Interviewer: The target is a GFA family protein from Actinomycetota, possibly a single domain of it, and the binder is a nanobody.

Target sequence: MAAREASCHCGQLRLEVAGDPFVVSMCHCLACKRRIGSAFGMQAAFTPDQVQIVGSFSDYLRVSDEADRKEHVFHFCPDCGSQVFYTEPDEPDLVVVSVGAFADSSFLPPTESGYDSRRHPWLAVPATIERHDGQ

Starting nanobody: QVQLVESGGGLVQAGGSLRLSCAASGSTITFNVMGWYRQAPGKQREVVATSYDTGGTTYADSVKGRFTISRDNDKNTVDLQMNNLKPEDTADYYCRAVDFPGLFNPYDYWGQGTQVTVSS

The two are predicted to dock like this:
Amino acid sequence: MAAREASCHCGQLRLEVAGDPFVVSMCHCLACKRRIGSAFGMQAAFTPDQVQIVGSFSDYLRVSDEADRKEHVFHFCPDCGSQVFYTEPDEPDLVVVSVGAFADSSFLPPTESGYDSRRHPWLAVPATIERHDGQ
Amino acid sequence: QVQLVESGGGLVQAGGSLRLSCAASGSTITFNVMGWYRQAPGKQREVVATSYDTGGTTYADSVKGRFTISRDNDKNTVDLQMNNLKPEDTADYYCRAVDFPGLFNPYDYWGQGTQVTVSS
Repeated sequence: MAAREASCHCGQLRLEVAGDPFVVSMCHCLACKRRIGSAFGMQAAFTPDQVQIVGSFSDYLRVSDEADRKEHVFHFCPDCGSQVFYTEPDEPDLVVVSVGAFADSSFLPPTESGYDSRRHPWLAVPATIERHDGQ
Repeated sequence: QVQLVESGGGLVQAGGSLRLSCAASGSTITFNVMGWYRQAPGKQREVVATSYDTGGTTYADSVKGRFTISRDNDKNTVDLQMNNLKPEDTADYYCRAVDFPGLFNPYDYWGQGTQVTVSS
């Protein structure tokens, strides 16, 4: 079983992760782009038993403006601002980690691409990826 | 279609034991999450115990040391062994199974529930 560590930029917020994520997703929604300051989001999903959190973090609750009013709590380092992971109050068995926080170019590739119609036209995705145009 | 069927509920004296069982039919997949929830009259539904396909488990603080969750992926079952039962454990108990094929389309299944009553 692989062991991995994700961290914020300054290193004080760290997630020690055991094993593989059950999914790796790209997200092209505009909210993800604003949140992370990137042309797209990359997330890896784990169950809570796989993750040990070390350090402190601040929370930002976002309620989706979609009809389902889905809540996401984004957890970020209060010292350096990096968002490392998020959770969903309505789904306690889900811990979602920013792929970039692993700082590992060999990390698992995405298997799905969400909000794909909002993907930058110059950005190619793997041909076999499952594409979703929205929520 | 996935169906979850609970069994093993009933009336038991305080200090006694019960074993709940939940069988999933209609799918051959291994669920990412299988677990037990309960709802007492006038209360919100709460998580009791969870079993992950990694082999990990979690428990509500009120049941730690008394309840044990176990799953059998070959039979697609999840069991809850409940020992040293208390009147506070009286509730409807529900089985839950979750399949995460992706972040954008999770599947969440619930059983119809089984009643547990603990008499003092």

What is the site like?

Designer: It combines strands carrying target Phe22, Ala45, Val96, Glu112 and His132, an acidic loop with Glu91 and Asp93, and helical Asp49. All structures and outcomes here come from computation, not experiment. Numbering is sequential along each chain, with no antibody scheme.

Interviewer: What would you anticipate from p.Phe104Tyr in the binder?

Designer: Essentially no change in predicted binding, so Phe104 stays. This CDR3 ring rests against target Ser25, Cys27, Glu112, Gly114 and His132. Tyrosine gives up Cys27 and His132, reaches Gln135, and hydrogen bonds to Gln43 and the Met26 backbone. The gains and losses may cancel.

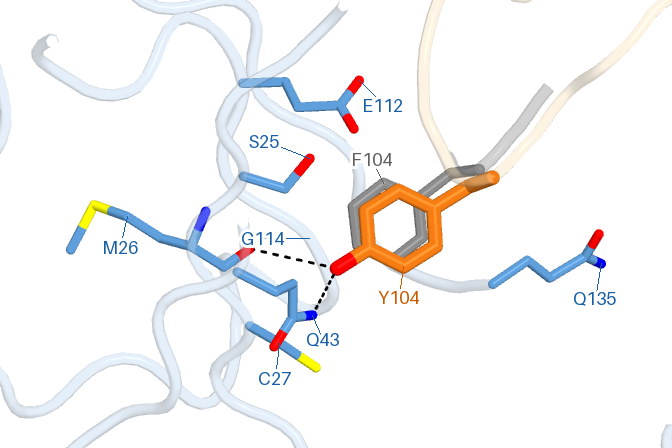
The p.Phe104Tyr substitution, old side chain gray and new orange, with target residues including Met26, Cys27 and Gln43 in blue. Each close-up shows one of several predicted models, with close polar atoms joined by dashes; the text goes by what most predictions agree on, which may be fewer bonds.

Interviewer: Is the interaction likely to be reinforced by p.Thr50His/p.Gly102Ser/p.Leu103Met/p.Phe104Arg?

Designer: No, it is predicted to be greatly undermined, with no reliable binding pose. Binder Thr50 in CDR2 and Gly102 in CDR3 originally just graze the target, but Leu103 sits against target Ala45, Leu94 and Val96. Changing that leucine while putting a charge in place of the neighbouring ring could disrupt the packing, though no substitution can be singled out.

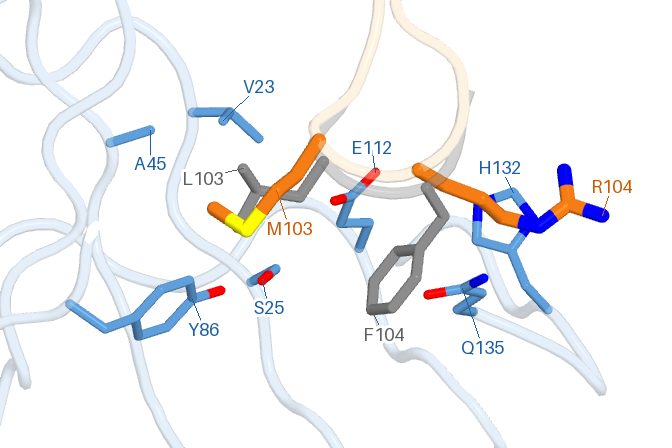
The p.Leu103Met/p.Phe104Arg substitutions with target Val23, Ser25, Ala45, Glu112 and His132.

Interviewer: Should p.Val33Tyr/p.Thr54Ser/p.Arg96Ser/p.Phe104His go into affinity maturation?

Designer: No; predicted binding is far worse, and the nanobody cannot be placed with confidence. In the starting design, CDR1 Val33 touches target Asp93, CDR2 Thr54 hydrogen bonds to target Asp49, and CDR3 Arg96 forms salt bridges with target Glu91 and Asp93. Losing that charge pairing along with the phenylalanine is a plausible cause.

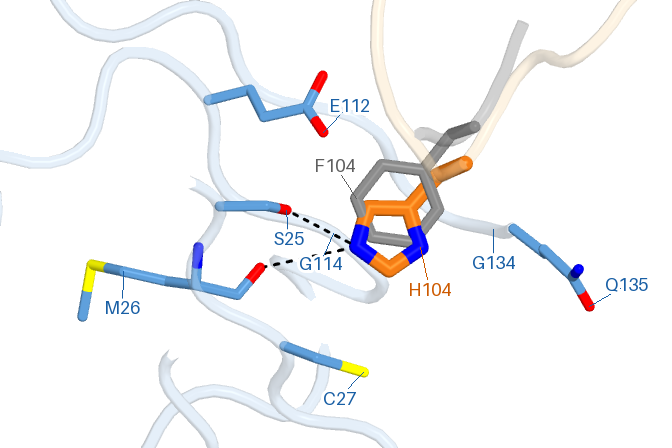
The p.Phe104His substitution with target Ser25, Cys27, Glu112 and Gly114.

Interviewer: How does p.Val33Pro compare with the best design so far?

Designer: Its predicted affinity falls far short. Valine lies against target Asp93, whereas proline yields no dependable complex. Proline restricts the backbone and removes its amide hydrogen, so it may distort CDR1.

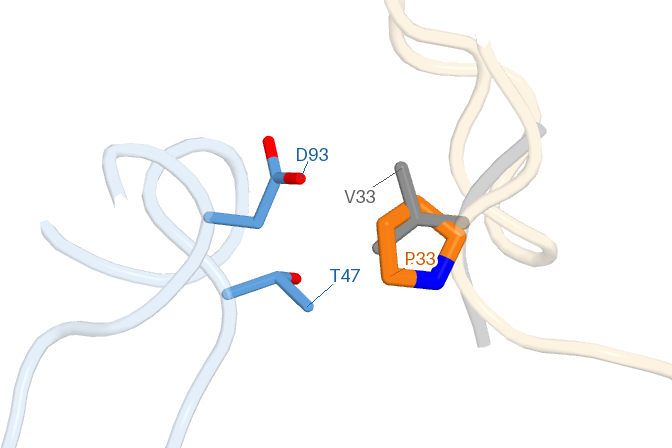
The p.Val33Pro substitution with target Thr47 and Asp93.

Interviewer: Is the binder improved by p.Arg96Val/p.Phe100Met/p.Leu103Thr/p.Phe104Tyr?

Designer: It appears not; modelled binding worsens sharply, and the pose is uncertain. Tyrosine alone is tolerated at 104, so suspicion falls on the rest or the combination. The binder loses Arg96's charge, Leu103's hydrophobic bulk, and the Phe100 ring that lies against target Phe22 and Glu91.

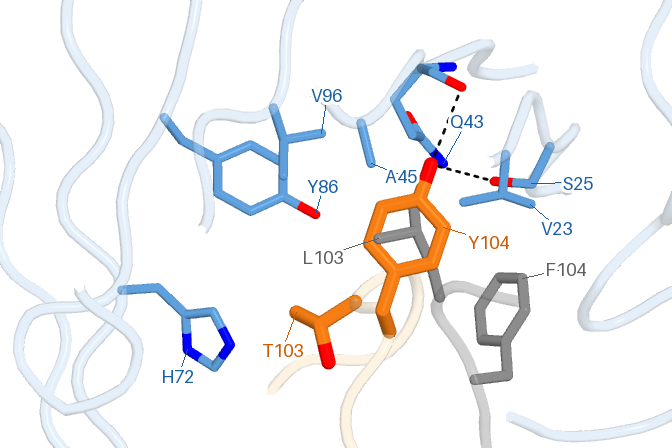
The p.Leu103Thr/p.Phe104Tyr substitutions with target Ser25, Gln43, Ala45 and Val96.

Interviewer: Is p.Phe104Leu expected to enhance or reduce affinity?

Designer: It is expected to reduce it greatly. No credible pose replaces the ring's fit against the target strands around Ser25 and Gly114. Since leucine is also hydrophobic and tyrosine is tolerated, I infer that this position needs a flat aromatic ring.

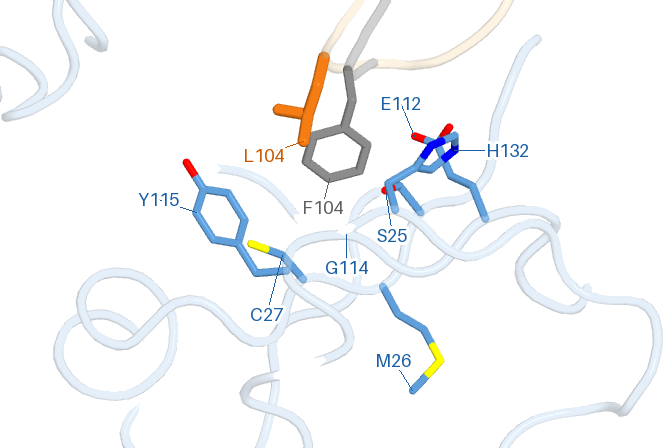
The p.Phe104Leu substitution with target Ser25, Cys27, Gly114 and His132.

Interviewer: What outcome would you anticipate for p.Gly102Ser alone?

Designer: A predicted improvement, making it the best design so far. Glycine only brushes target Val23 and Glu112, while serine hydrogen bonds to Glu112 and His132. Binder Leu103 also gains contact with target Val23. A small hydroxyl seems to suit this polar spot, a benefit hidden in the earlier combination.

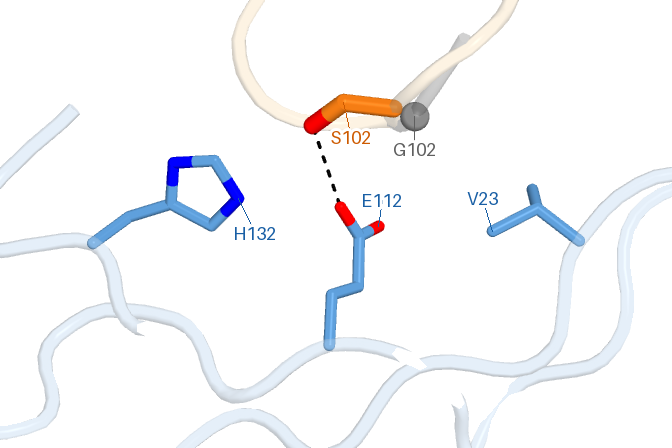
The p.Gly102Ser substitution with target Val23, Glu112 and His132.

Interviewer: Is p.Pro101Leu/p.Ser102Pro/p.Leu103Val/p.Phe104Asp likely to reinforce that design's interaction?

Designer: No, it is predicted to weaken it severely, leaving no trustworthy pose. Binder Pro101 has little contact to lose, but Ser102's hydroxyl disappears, Leu103 is shortened, and the ring at 104 becomes an acid that target Glu112 could repel. Any of these may contribute.

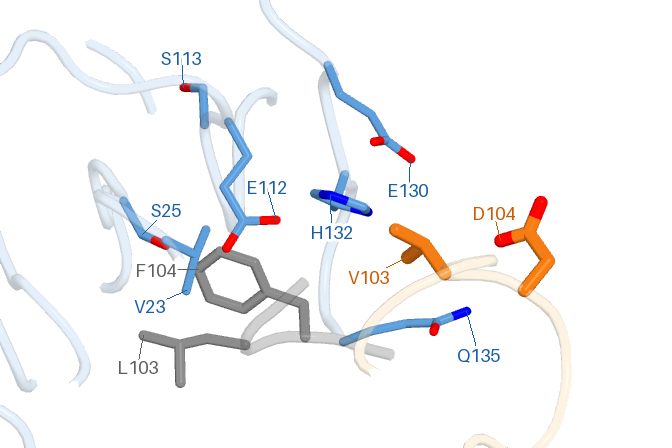
The p.Leu103Val/p.Phe104Asp substitutions, laid onto the earlier design's pose, with target Val23, Ser25, Glu112 and His132.

Interviewer: Should p.Val33Ser be carried forward?

Designer: Yes; it boosts predicted binding and joins Ser102 in the best design so far. Serine keeps valine's contact with target Asp93 and adds a hydrogen bond to it, although binder Leu103 loses touch with target Val23 and Ala45. A smaller, less greasy side chain probably sits more comfortably beside the carboxylate.

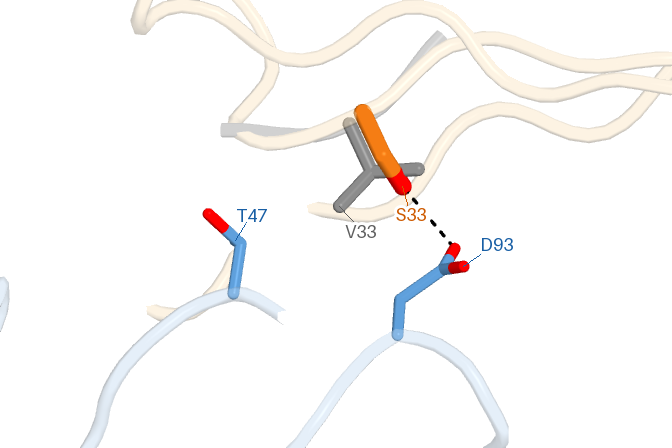
The p.Val33Ser substitution with target Thr47 and Asp93.

Interviewer: How does p.Ser33Ala/p.Thr54Ser/p.Pro101Ala/p.Pro106Arg compare with that design?

Designer: It outperforms it in predicted affinity, and all four substitutions are kept. In CDR3, Pro106 has no steady contact, whereas arginine forms a salt bridge with target Glu88, despite the target's positive Lys70 nearby. Binder Ala33 touches target Asp93 without the hydrogen bond, so small size may be enough there. Binder Ser54 keeps the hydrogen bond to target Asp49 but loses Gln50, and binder Ala101 only skims the surface.

Elsewhere, binder Phe100 gains target Asp93, and binder Leu103 regains target Ala45. The salt bridge is an attractive explanation, but this variant does not isolate it.

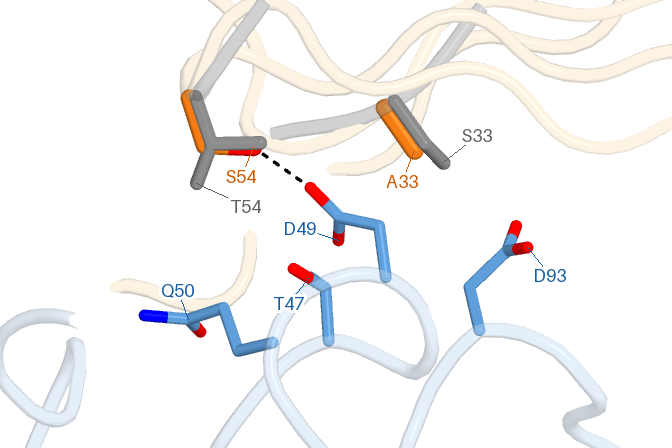
The p.Ser33Ala/p.Thr54Ser substitutions with target Thr47, Asp49, Gln50 and Asp93.

Interviewer: Is the binder improved by p.Val98Phe?

Designer: It appears not; computed binding is far worse. This CDR3 valine hardly reaches target Glu91 and Asp93, while phenylalanine presses against Glu91. Binder Thr50 gains packing and a hydrogen bond with target Asp93, but binder Leu103 loses target Val96. The bulk may shift CDR3, though the contacts do not explain so large a drop.

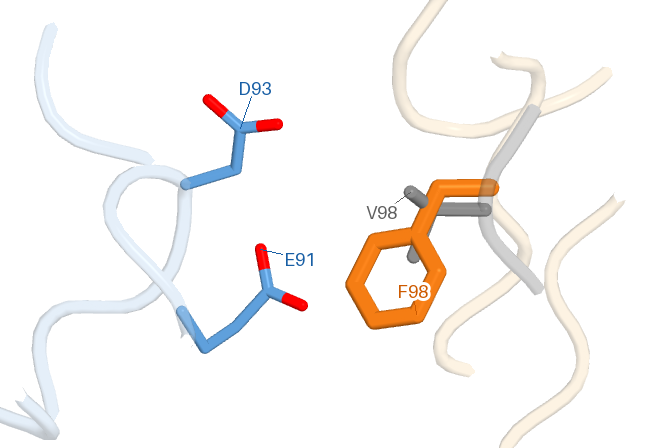
The p.Val98Phe substitution with target Glu91 and Asp93.

Interviewer: Would you expect p.Gly56Val to raise or lower affinity?

Designer: It is expected to lower it. This CDR2 glycine scarcely meets target Asp49, and valine makes fuller contact. Nonpolar bulk may shield the carboxylate from water without offering a hydrogen bond, or the loop may need glycine's flexibility.

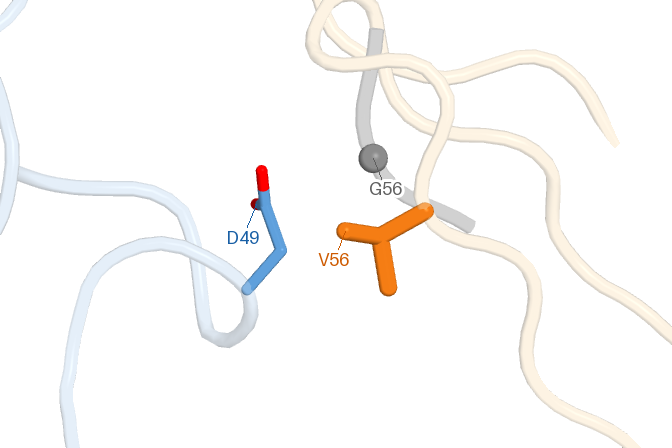
The p.Gly56Val substitution with target Asp49.

Interviewer: What would you anticipate from p.Arg106Leu?

Designer: A decline in predicted binding, so arginine stays. Leucine loses the salt bridge to target Glu88 and finds no lasting contact. Neither removing the like charge near target Lys70 nor a new hydrogen bond from the binder's Gly56 backbone to target Asp49 compensates. This supports the inference that the salt bridge helps.

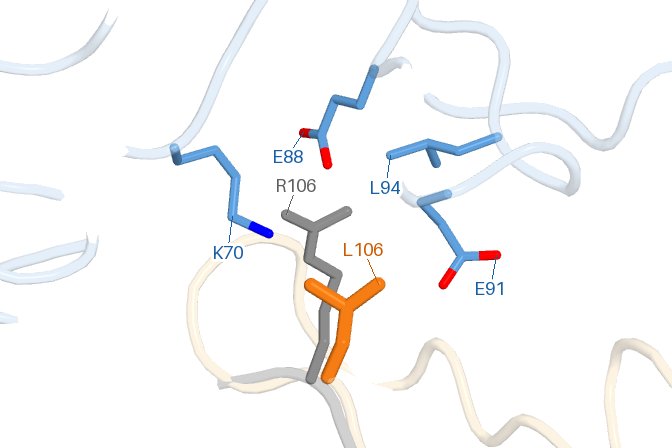
The p.Arg106Leu substitution with target Lys70, Glu88, Glu91 and Leu94.

Interviewer: Is p.Phe100Pro/p.Ser102Arg/p.Phe104Ile/p.Asn105Gly likely to strengthen the interaction?

Designer: No, it is predicted to be much weaker, and no convincing complex emerges. Both phenylalanine rings go, along with the hydrogen bonding of binder Ser102 to target Glu112 and His132, and of binder Asn105 to His132. Their effects cannot be separated.

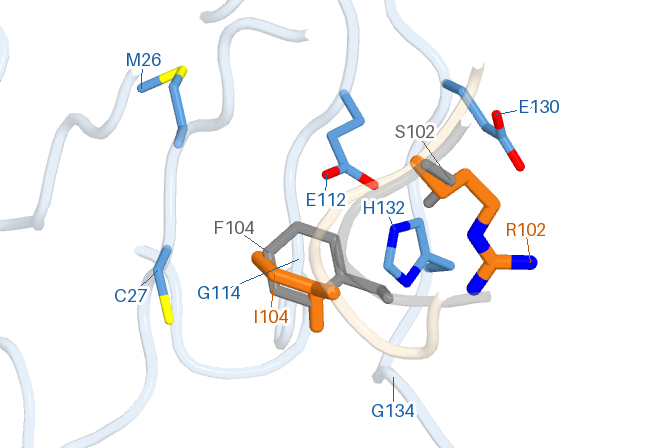
The p.Ser102Arg/p.Phe104Ile substitutions with target Cys27, Glu112, Gly114 and His132.

Interviewer: Should p.Asn32Ser/p.Tyr52Phe/p.Ser102Ala/p.Phe104Asp go into affinity maturation?

Designer: No; modelled binding drops steeply, and the pose is unresolved. CDR1 Asn32 is peripheral, but CDR2 Tyr52 lies across target Thr47, Pro48 and Asp49 and hydrogen bonds to Asp93. The variant strips the hydroxyls from binder positions 52 and 102 and swaps the ring at 104 for an acid, all plausible costs.

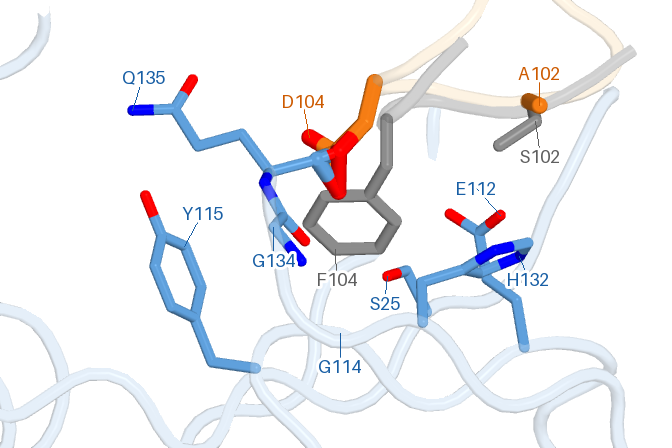
The p.Ser102Ala/p.Phe104Asp substitutions with target Ser25, Glu112, Gly114 and His132.

Interviewer: Which design is best overall?

Designer: The one carrying p.Val33Ala/p.Thr54Ser/p.Pro101Ala/p.Gly102Ser/p.Pro106Arg. Its predicted binding is far better than the starting design's, and its interface is modelled with confidence.

Final nanobody: QVQLVESGGGLVQAGGSLRLSCAASGSTITFNAMGWYRQAPGKQREVVATSYDSGGTTYADSVKGRFTISRDNDKNTVDLQMNNLKPEDTADYYCRAVDFASLFNRYDYWGQGTQVTVSS

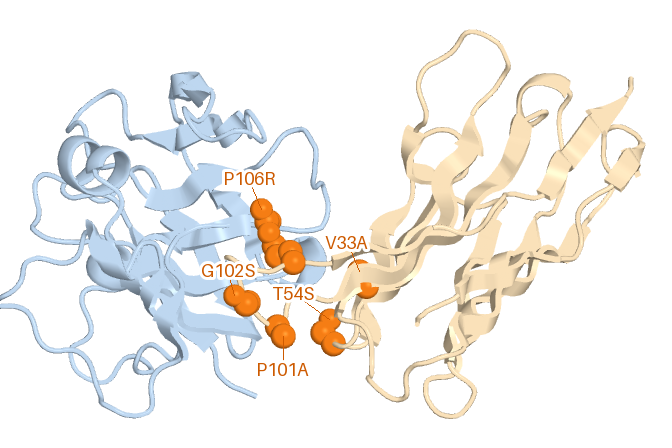
The whole final complex, target pale blue and binder pale orange, with side chains that differ from the start as orange spheres.

Interviewer: So what does this target want from a binder?

Designer: The predictions favor hydrophobic CDR3 packing surrounded by partners for the target's acids. On the binder, that means an aromatic ring at 104, a small hydrogen bonding serine at 102, a small alanine or serine at 33, and arginine at 106 facing target Glu88. Binder Phe100 and Leu103 add packing, Arg96 pairs with the acidic loop, and Tyr52, Ser54 and Asn105 supply hydrogen bonds, though these positions change only in combinations.

The predictions disfavor losing the ring at 104, proline at 33, phenylalanine's bulk at 98 and valine at 56. Here they reward a well placed polar partner more than extra bulk that merely adds contact.